Biochemist: The target is a Roadblock/LAMTOR2 domain-containing protein from Nitrososphaeria, possibly just one domain of it.

Its sequence: MDKNDSSNSSASATVADAEKLNFQNKCVDFLNISDKIRYVGILNKFGRTIAGKLRKGTRPLLNPEQARDEHFIESVRQQLRNSFDASIGKTLFSITKNEHVTLILIPSQSREVLYYITTDKEVTLDRVNDIITKVKELE

The starting minibinder, 67 residues long: MTIAELIAEAERLVQQYKDLEGEQYSDDEFAAFGGGVYTSDPDVLGRFESIFAAYVAVIRELIRRLQ

Modelled complex:
Amino acid sequence: MDKNDSSNSSASATVADAEKLNFQNKCVDFLNISDKIRYVGILNKFGRTIAGKLRKGTRPLLNPEQARDEHFIESVRQQLRNSFDASIGKTLFSITKNEHVTLILIPSQSREVLYYITTDKEVTLDRVNDIITKVKELE
Amino acid sequence: MTIAELIAEAERLVQQYKDLEGEQYSDDEFAAFGGGVYTSDPDVLGRFESIFAAYVAVIRELIRRLQ
């Protein structure tokens, strides 16, 4: 195997580093949309968390295993719902309101990832709509 | 496959997924980096994708049987 194949592998690694930084920067940008946002995660289509950022000073409500379980669950839910797209259109977002947090799930424009955003329990629906709008402007 | 066997297969696939996660990540890494650990290893990605796809397929078959 000559050097040209190795050079191609090095270029692929540089692209992977740029993608990683891109996702990390998105988490920071989304977190800065509102001081009510606790956590931003980016999930791939297969339930894996590929980037995440917890607001400094915020204590997680789920331990790491629980957080991974919830990310898996929400990814499965979205995959199952995708079978309805021909009838009712693609999912634009979904909201789960719990006693202590509100979850906002937003499929990316490419639909290759899900944006997983949690906010304080007292976020109003008007604030949720503003967050969704700004995420779509920034992605 | 019976309904009971499909349920058992779904549970097995979730456990396979969790076992693979334990091979690839520690809880300390997950907590320290806000939940994100990016990998581009295609063999690892393929294993996660295969387990996930199988799980979704089992759930869809369970839904079909309950109609």
């Amino acid at each position: 195997m000559d050097k040209n194949d190795s050079s191609n592998s090095s270029a692929s690694a540089t692209v992977a580093d740029a993608e990683k930084l891109n996702f990390q920067n998105k988490c920071v940008d989304f977190l800065n949309i509102s001081d009510k946002i606790r956590y931003v995660g980016i999930l791939n289509k297969f339930g894996r968390t590929i980037a995440g950022k917890l607001r400094k000073g915020t204590r997680p409500l789920l331990n790491p295993e629980q957080a991974r379980d919830e990310h898996f669950i929400e990814s499965v839910r979205q995959q199952l719902r995708n079978s309805f797209d021909a009838s009712i259109g693609k999912t634009l977002f979904s909201i789960t309101k719990n006693e202590h947090v509100t979850l906002i799930l937003i499929p990316s424009q490419s639909r290759e990832v899900l944006y997983y955003i949690t906010t304080d329990k007292e976020v109003t629906l008007d604030r949720v709509n503003d967050i969704i709008t700004k995420v779509k402007e920034l992605e | 496959m019976t309904i009971a066997e499909l349920i058992a297969e779904a549970e097995r696939l979730v456990q396979q997924y969790k076992d693979l996660e334990g091979e690839q990540y520690s809880d300390d890494e997950f907590a320290a980096f806000g939940g994100g650990v990016y990998t581009s290893d295609p063999d690892v990605l393929g294993r996660f994708e295969s387990i996930f796809a199988a799980y979704v397929a089992v759930i869809r078959e369970l839904i079909r049987r309950l109609q």

What does the site look like?

Structural biologist: It spans target helices bearing R68, F72 and V76, a loop from K45 to T49, and the adjoining strand. The binder meets it with three helices and a loop. All structures and outcomes here are computed, and none has been measured experimentally.

Biochemist: What does Y25W do to the binder?

Structural biologist: Predicted binding is essentially unchanged. Y25, in the loop after helix 1, only grazes target R48. Tryptophan rests against that arginine more fully, but to no evident benefit, so the starting design remains the current lead.

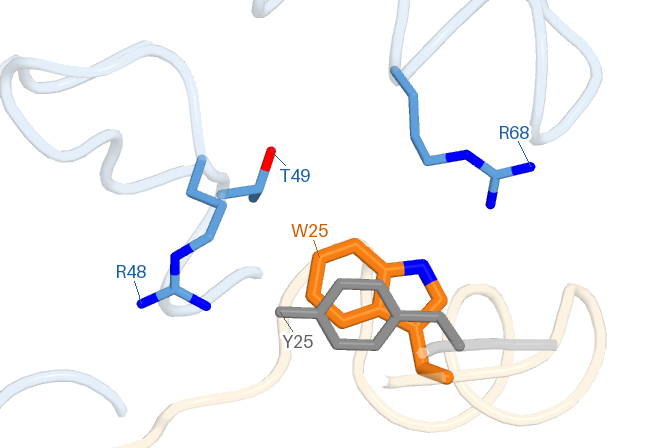
Y25W near target R48, T49 and R68, with the old side chain gray, the new one orange and target residues blue. These views use one predicted model apiece and draw its polar contacts as dashes; the text goes by what most predictions agree on, which may be fewer bonds.

Biochemist: And E21G, in helix 1?

Structural biologist: It is predicted to diminish binding and is dropped. E21 lies against target R68 and forms a salt bridge with it. The mutant cannot be placed reliably, so I can only infer that losing the charge pair matters, perhaps along with glycine's tendency to loosen helices.

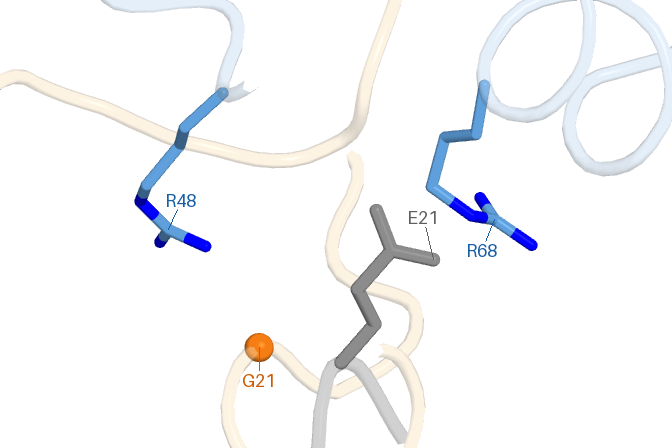
E21G with target R48 and R68.

Biochemist: How about Y17M, one turn earlier?

Structural biologist: Predicted binding is weaker, so tyrosine stays. Y17 hydrogen-bonds to the backbone of target F46 and G47 and leans on F72. The mutant's position is uncertain, but methionine has neither the hydroxyl nor the ring that seem to suit this spot.

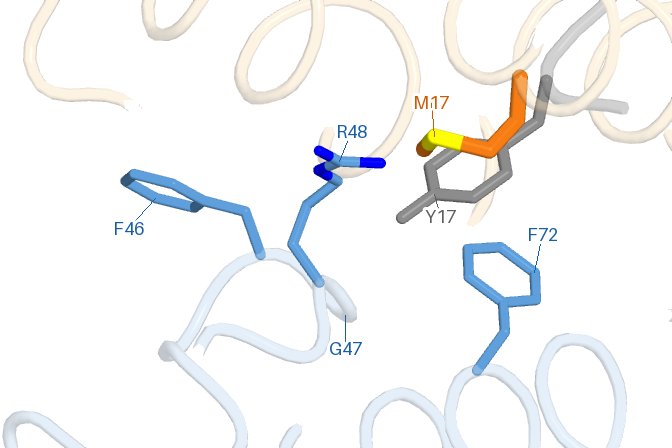
Y17M with target F46, G47, R48 and F72.

Biochemist: What happens with E49D, in helix 3?

Structural biologist: That substitution is predicted to destabilize the complex and is set aside. E49 rests against target F46. Aspartate keeps the charge but is one methylene shorter, so it may cover the ring less well. Without a dependable model of the mutant, that is a guess.

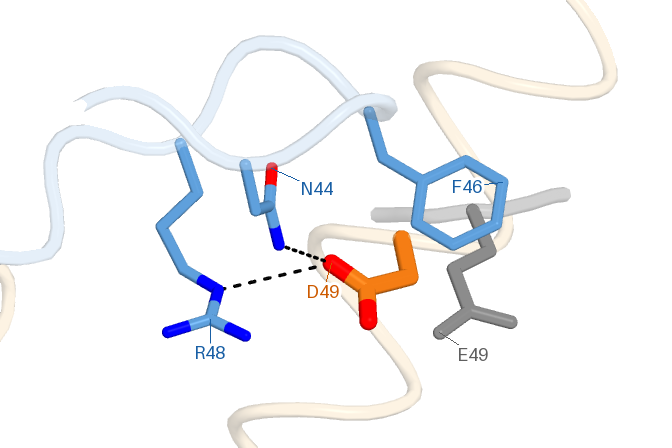
E49D with target N44, F46 and R48.

Biochemist: And Y38F, in the loop after helix 2?

Structural biologist: It is predicted to boost binding, and this mutant becomes the current lead. Y38 hydrogen-bonds to target E19 and sits among K20, F23 and I50. Phenylalanine gives up that bond, keeps those neighbors and also packs against A16 and E19. Binder V37 gains a backbone hydrogen bond with target T49, so removing the hydroxyl may let the loop settle more snugly.

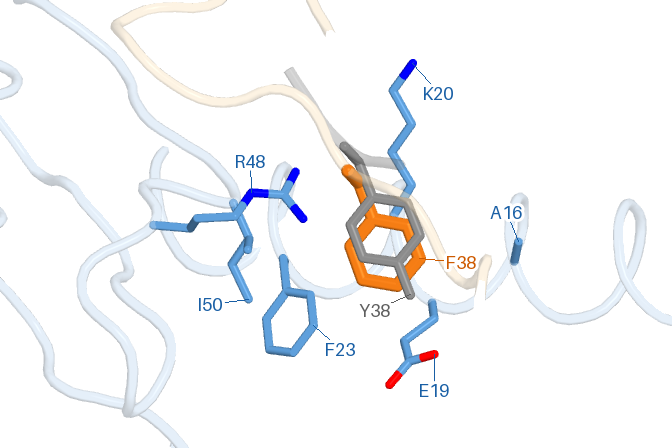
Y38F with target A16, E19, K20, F23 and I50.

Biochemist: What about A53V, in helix 3?

Structural biologist: Predicted binding is stronger, and valine is carried forward. Alanine makes no consistent contact, whereas valine reaches target F46. Binder F52 also picks up target K45, while binder F38 loses touch with E19 and F23. Burying more of the F46 ring probably accounts for the gain.

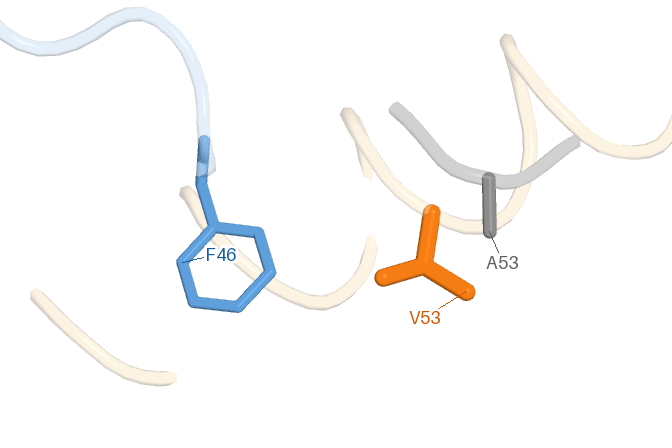
A53V with target F46.

Biochemist: How does E49D fare with that valine present?

Structural biologist: It is again predicted to diminish binding, so glutamate stays. Aspartate still touches target F46 and adds a hydrogen bond to N44 and a salt bridge with R48. Binder L45 also meets R48, while binder F52 leaves target K45. These contacts don't readily explain the result, though new polar pairs may not repay the cost of shedding water.

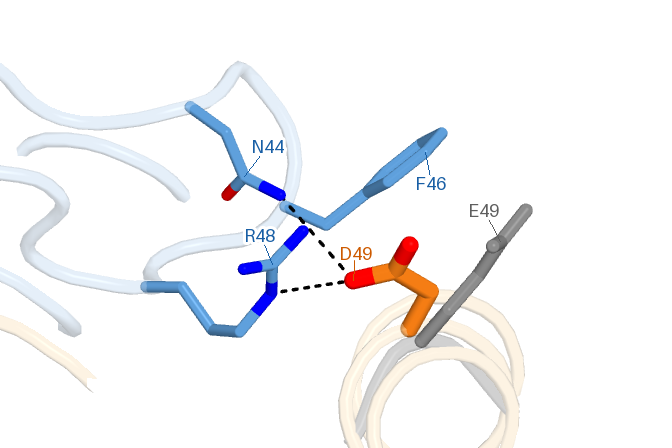
E49D beside target N44, F46 and R48.

Biochemist: And F33N, in helix 2?

Structural biologist: This is predicted to stabilize the complex, and it joins the current lead. Both residues merely brush target G52, so direct contact offers no explanation. Binder F38 regains target E19 and F23, while binder F52 loses K45. The benefit may be indirect, through the shape of the following loop.

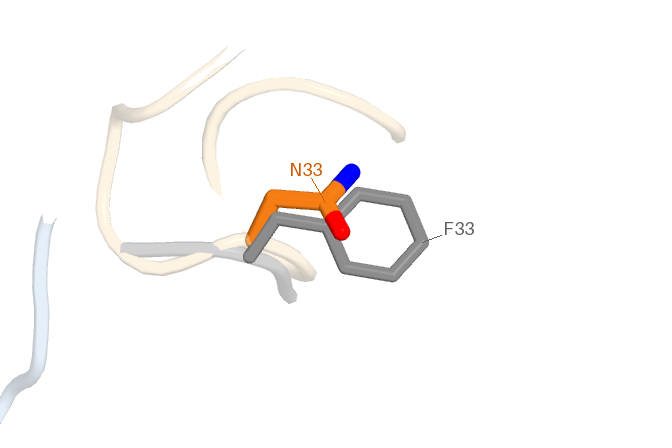
F33N, with no target residue near enough to be drawn.

Biochemist: What does F30W do in the same helix?

Structural biologist: It is predicted to boost binding and is kept. F30 lies across target P64, A67 and R68, and the larger indole extends to H71 as well, plausibly filling that surface better. The binder's loop also adjusts: G34 now makes a backbone hydrogen bond with target K53, and G35 takes over its bond to target Y39.

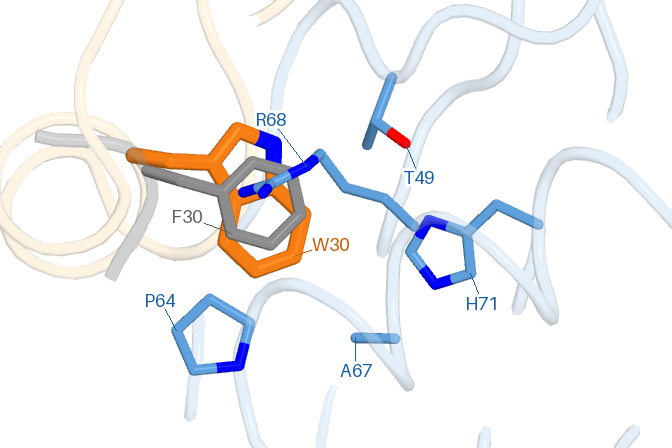
F30W with target P64, A67, R68 and H71.

Biochemist: And T39W, in that loop?

Structural biologist: Predicted binding is much weaker, and the mutant is discarded. Threonine hardly reaches target R48, while tryptophan lies against it. That contact doesn't account for the drop, but the rigid ring may be too bulky here.

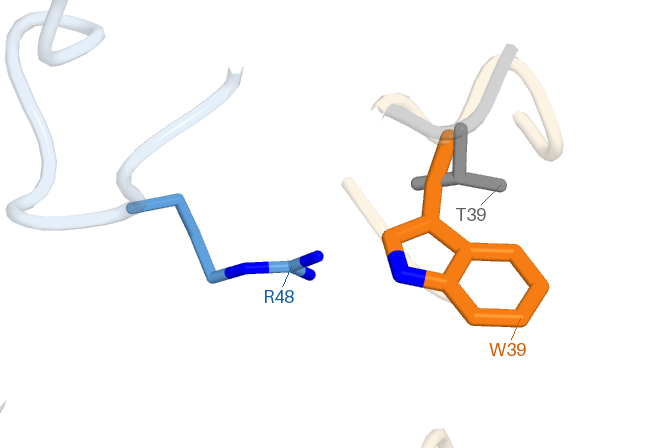
T39W with target R48.

Biochemist: How about G36S, nearby?

Structural biologist: It is predicted to destabilize the complex, so glycine remains. G36 skims target residues T49 to G52. Serine adds a hydrogen bond to the G52 backbone, but binder G34 switches from target K53 back to Y39, and binder G35 and V37 lose their bonds to target Y39 and R48. That rearrangement seems to outweigh the new bond and some added packing elsewhere.

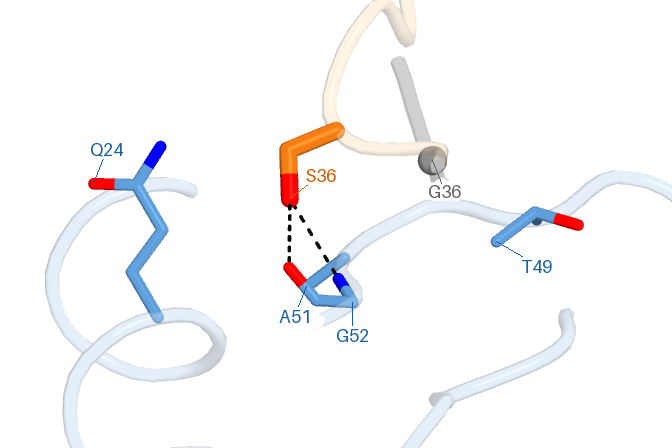
G36S with target Q24, T49, A51 and G52.

Biochemist: What comes of E21W?

Structural biologist: It is predicted to diminish binding sharply and is not kept. Tryptophan contacts target R48 and R68 but cannot replace the salt bridge to R68, and the bonds of binder G34 and G35 revert to their earlier arrangement. Together with E21G, this suggests that the negative charge is what counts.

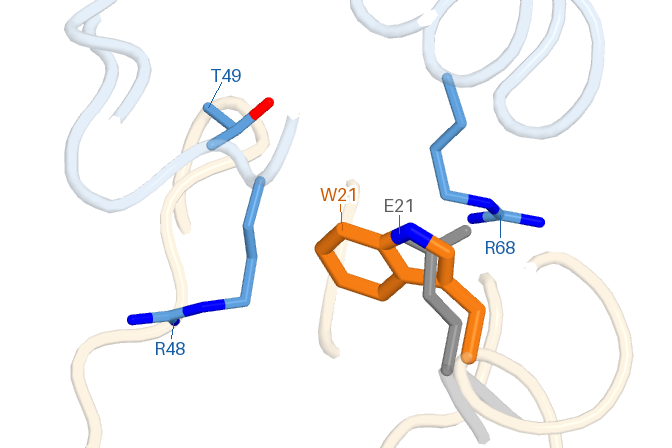
E21W with target R48, T49 and R68.

Biochemist: And G36V?

Structural biologist: Predicted binding is far weaker, leaving the current lead as it is. Valine presses against target I50, A51 and G52, where glycine only skims, and binder G34 and G35 lose their bonds to target K53 and Y39. A branched side chain probably keeps the loop from lying close along the strand.

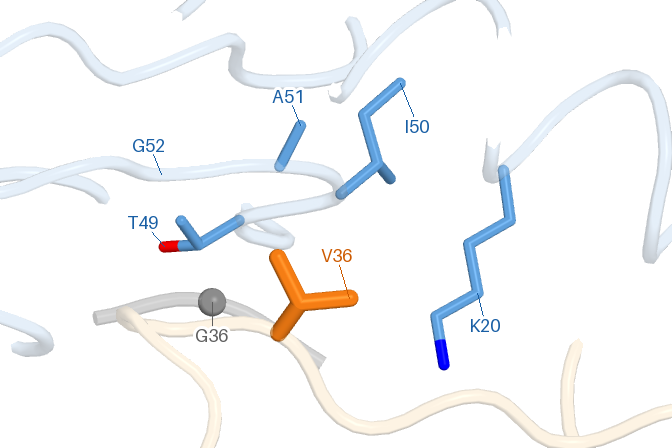
G36V with target T49, I50, A51 and G52.

Biochemist: What about W30Y?

Structural biologist: The substitution is predicted to destabilize the complex, so tryptophan stays. Tyrosine hydrogen-bonds to target R48 and still touches R68, but gives up P64, A67 and H71. The loop bonds that came with tryptophan go too. Broad coverage appears to be worth more here than an added polar link.

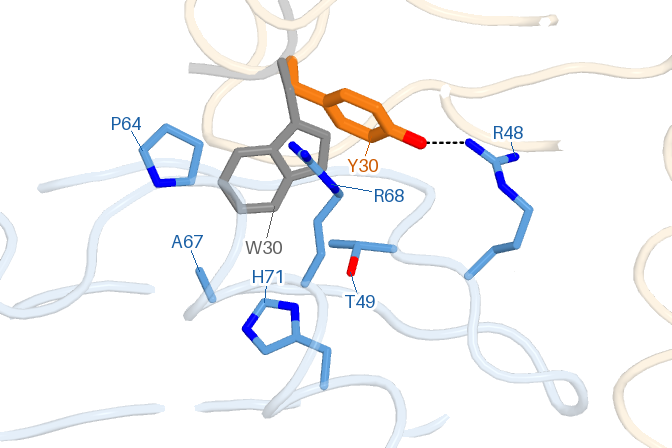
W30Y with target R48, P64, A67, R68 and H71.

Biochemist: And F52L, in helix 3?

Structural biologist: It is predicted to diminish binding greatly and is dropped. F52 nestles among target F46, G47, F72, S75, V76 and Q79. Leucine misses G47 and S75, and binder V53 loses target F46. Although hydrophobic, leucine apparently cannot fill this pocket as the flat ring does.

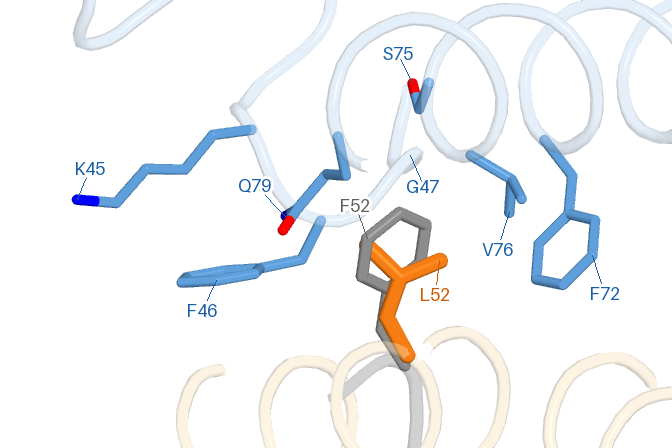
F52L with target F46, G47, F72, S75, V76 and Q79.

Biochemist: How does G34H fare, in the loop?

Structural biologist: Predicted binding is about the same, so glycine is retained. Histidine touches target G52, K53 and L54, with hydrogen bonds to Y39 and the L54 backbone replacing the one to K53. However, binder G35 and V37 lose their bonds to target Y39 and T49, so gains and losses may cancel.

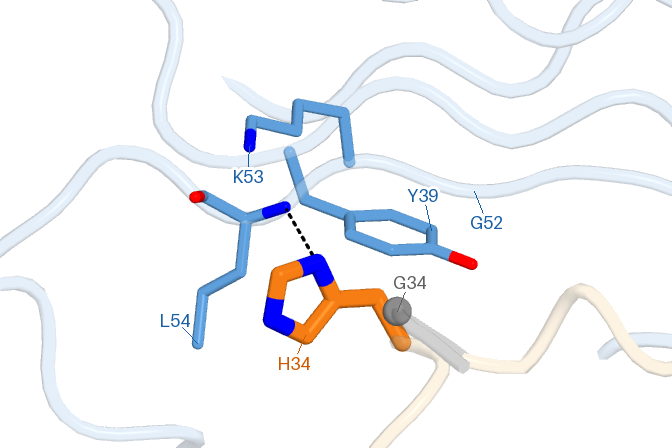
G34H with target Y39, G52, K53 and L54.

Biochemist: What does T39I do?

Structural biologist: It is predicted to stabilize the complex, making this mutant the current lead. Isoleucine settles against target R48, which threonine only grazes. Binder Y17 and Y25 gain packing and a hydrogen bond, respectively, with that arginine, although Y25 leaves target R68 and binder V56 leaves Q79. Since tryptophan also reaches R48, the difference probably lies in isoleucine's more compact shape.

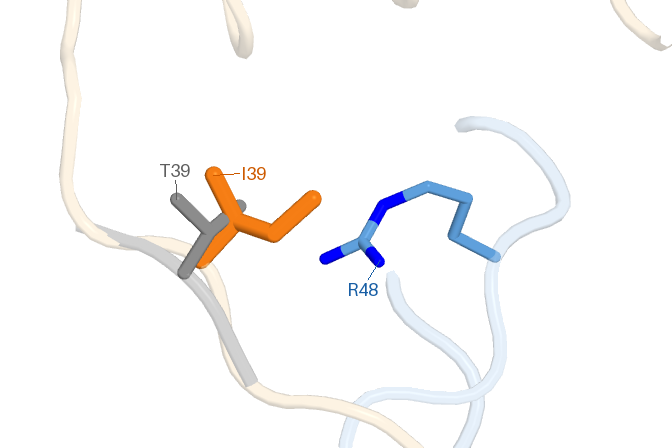
T39I with target R48.

Biochemist: And G36V on this background?

Structural biologist: Once more predicted binding is far weaker, and glycine stays. Valine bears on target I50 and A51, while the new contacts of binder Y17 and Y25 with target R48 disappear, as does the packing of binder E21 against R68. The disturbance seems to spread beyond the loop.

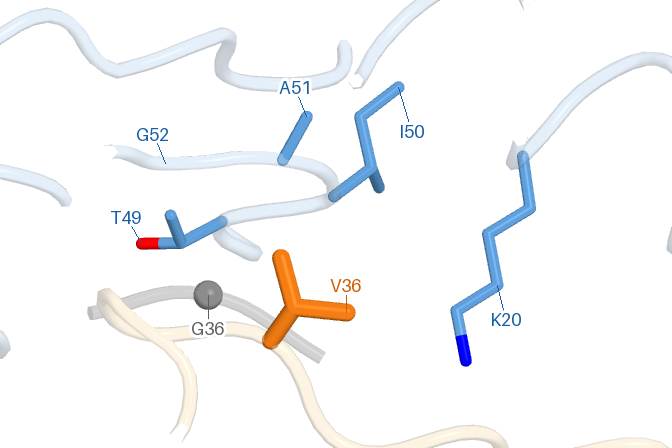
G36V beside target T49, I50, A51 and G52.

Biochemist: What about E49Q?

Structural biologist: It makes no appreciable difference to predicted binding, so the current lead keeps glutamate. Both side chains rest on target F46. Given the aspartate results, length appears to matter more than charge here.

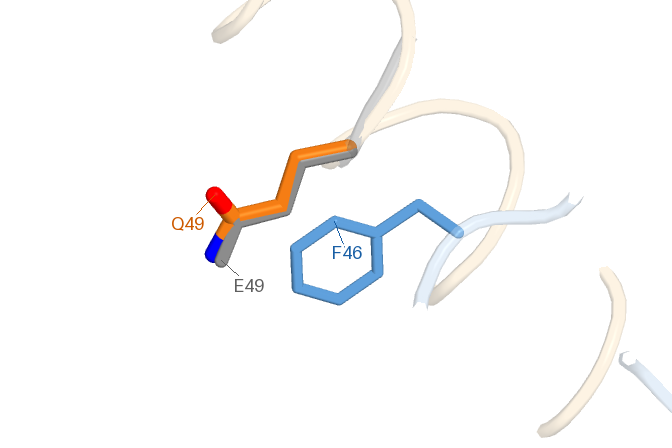
E49Q with target F46.

Biochemist: Which design comes out best overall?

Structural biologist: The one carrying F30W, F33N, Y38F, T39I and A53V, whose predicted binding is much stronger than the starting design's, with a confidently modelled interface.

Its sequence: MTIAELIAEAERLVQQYKDLEGEQYSDDEWAANGGGVFISDPDVLGRFESIFVAYVAVIRELIRRLQ

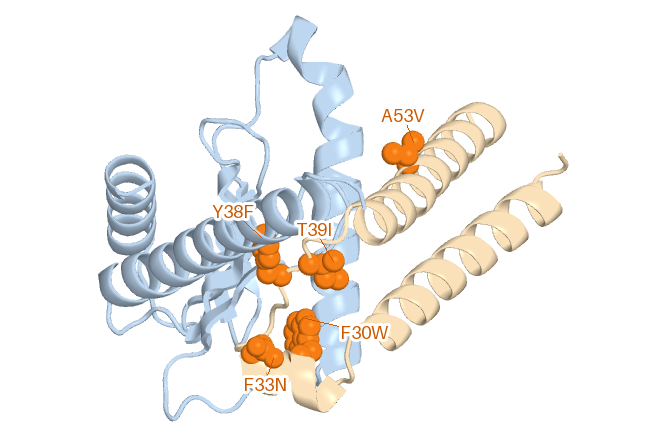
The whole final complex, with the target pale blue, the binder pale orange and side chains that differ from the start as orange spheres.

Biochemist: So what does this target want from a binder?

Structural biologist: The predictions favor aromatic anchors matched to their sites: Y17 bonding to the target's loop backbone, W30 covering target P64, A67, R68 and H71, F38 without a hydroxyl beside target F23, and F52 in the pocket between target F46 and V76. They favor glutamate at 21 to pair with target R68, compact hydrophobic residues at 39 and 53 against target R48 and F46, and a side chain of glutamate's length at 49. Asparagine is preferred to phenylalanine at 33, for unclear reasons.

They argue against serine or valine in place of binder G36, tryptophan at 21 or 39, and smaller side chains at 17, 21, 30, 49 or 52. An added contact is no guarantee of stronger predicted binding, especially when it costs a salt bridge or the loop's backbone hydrogen bonds.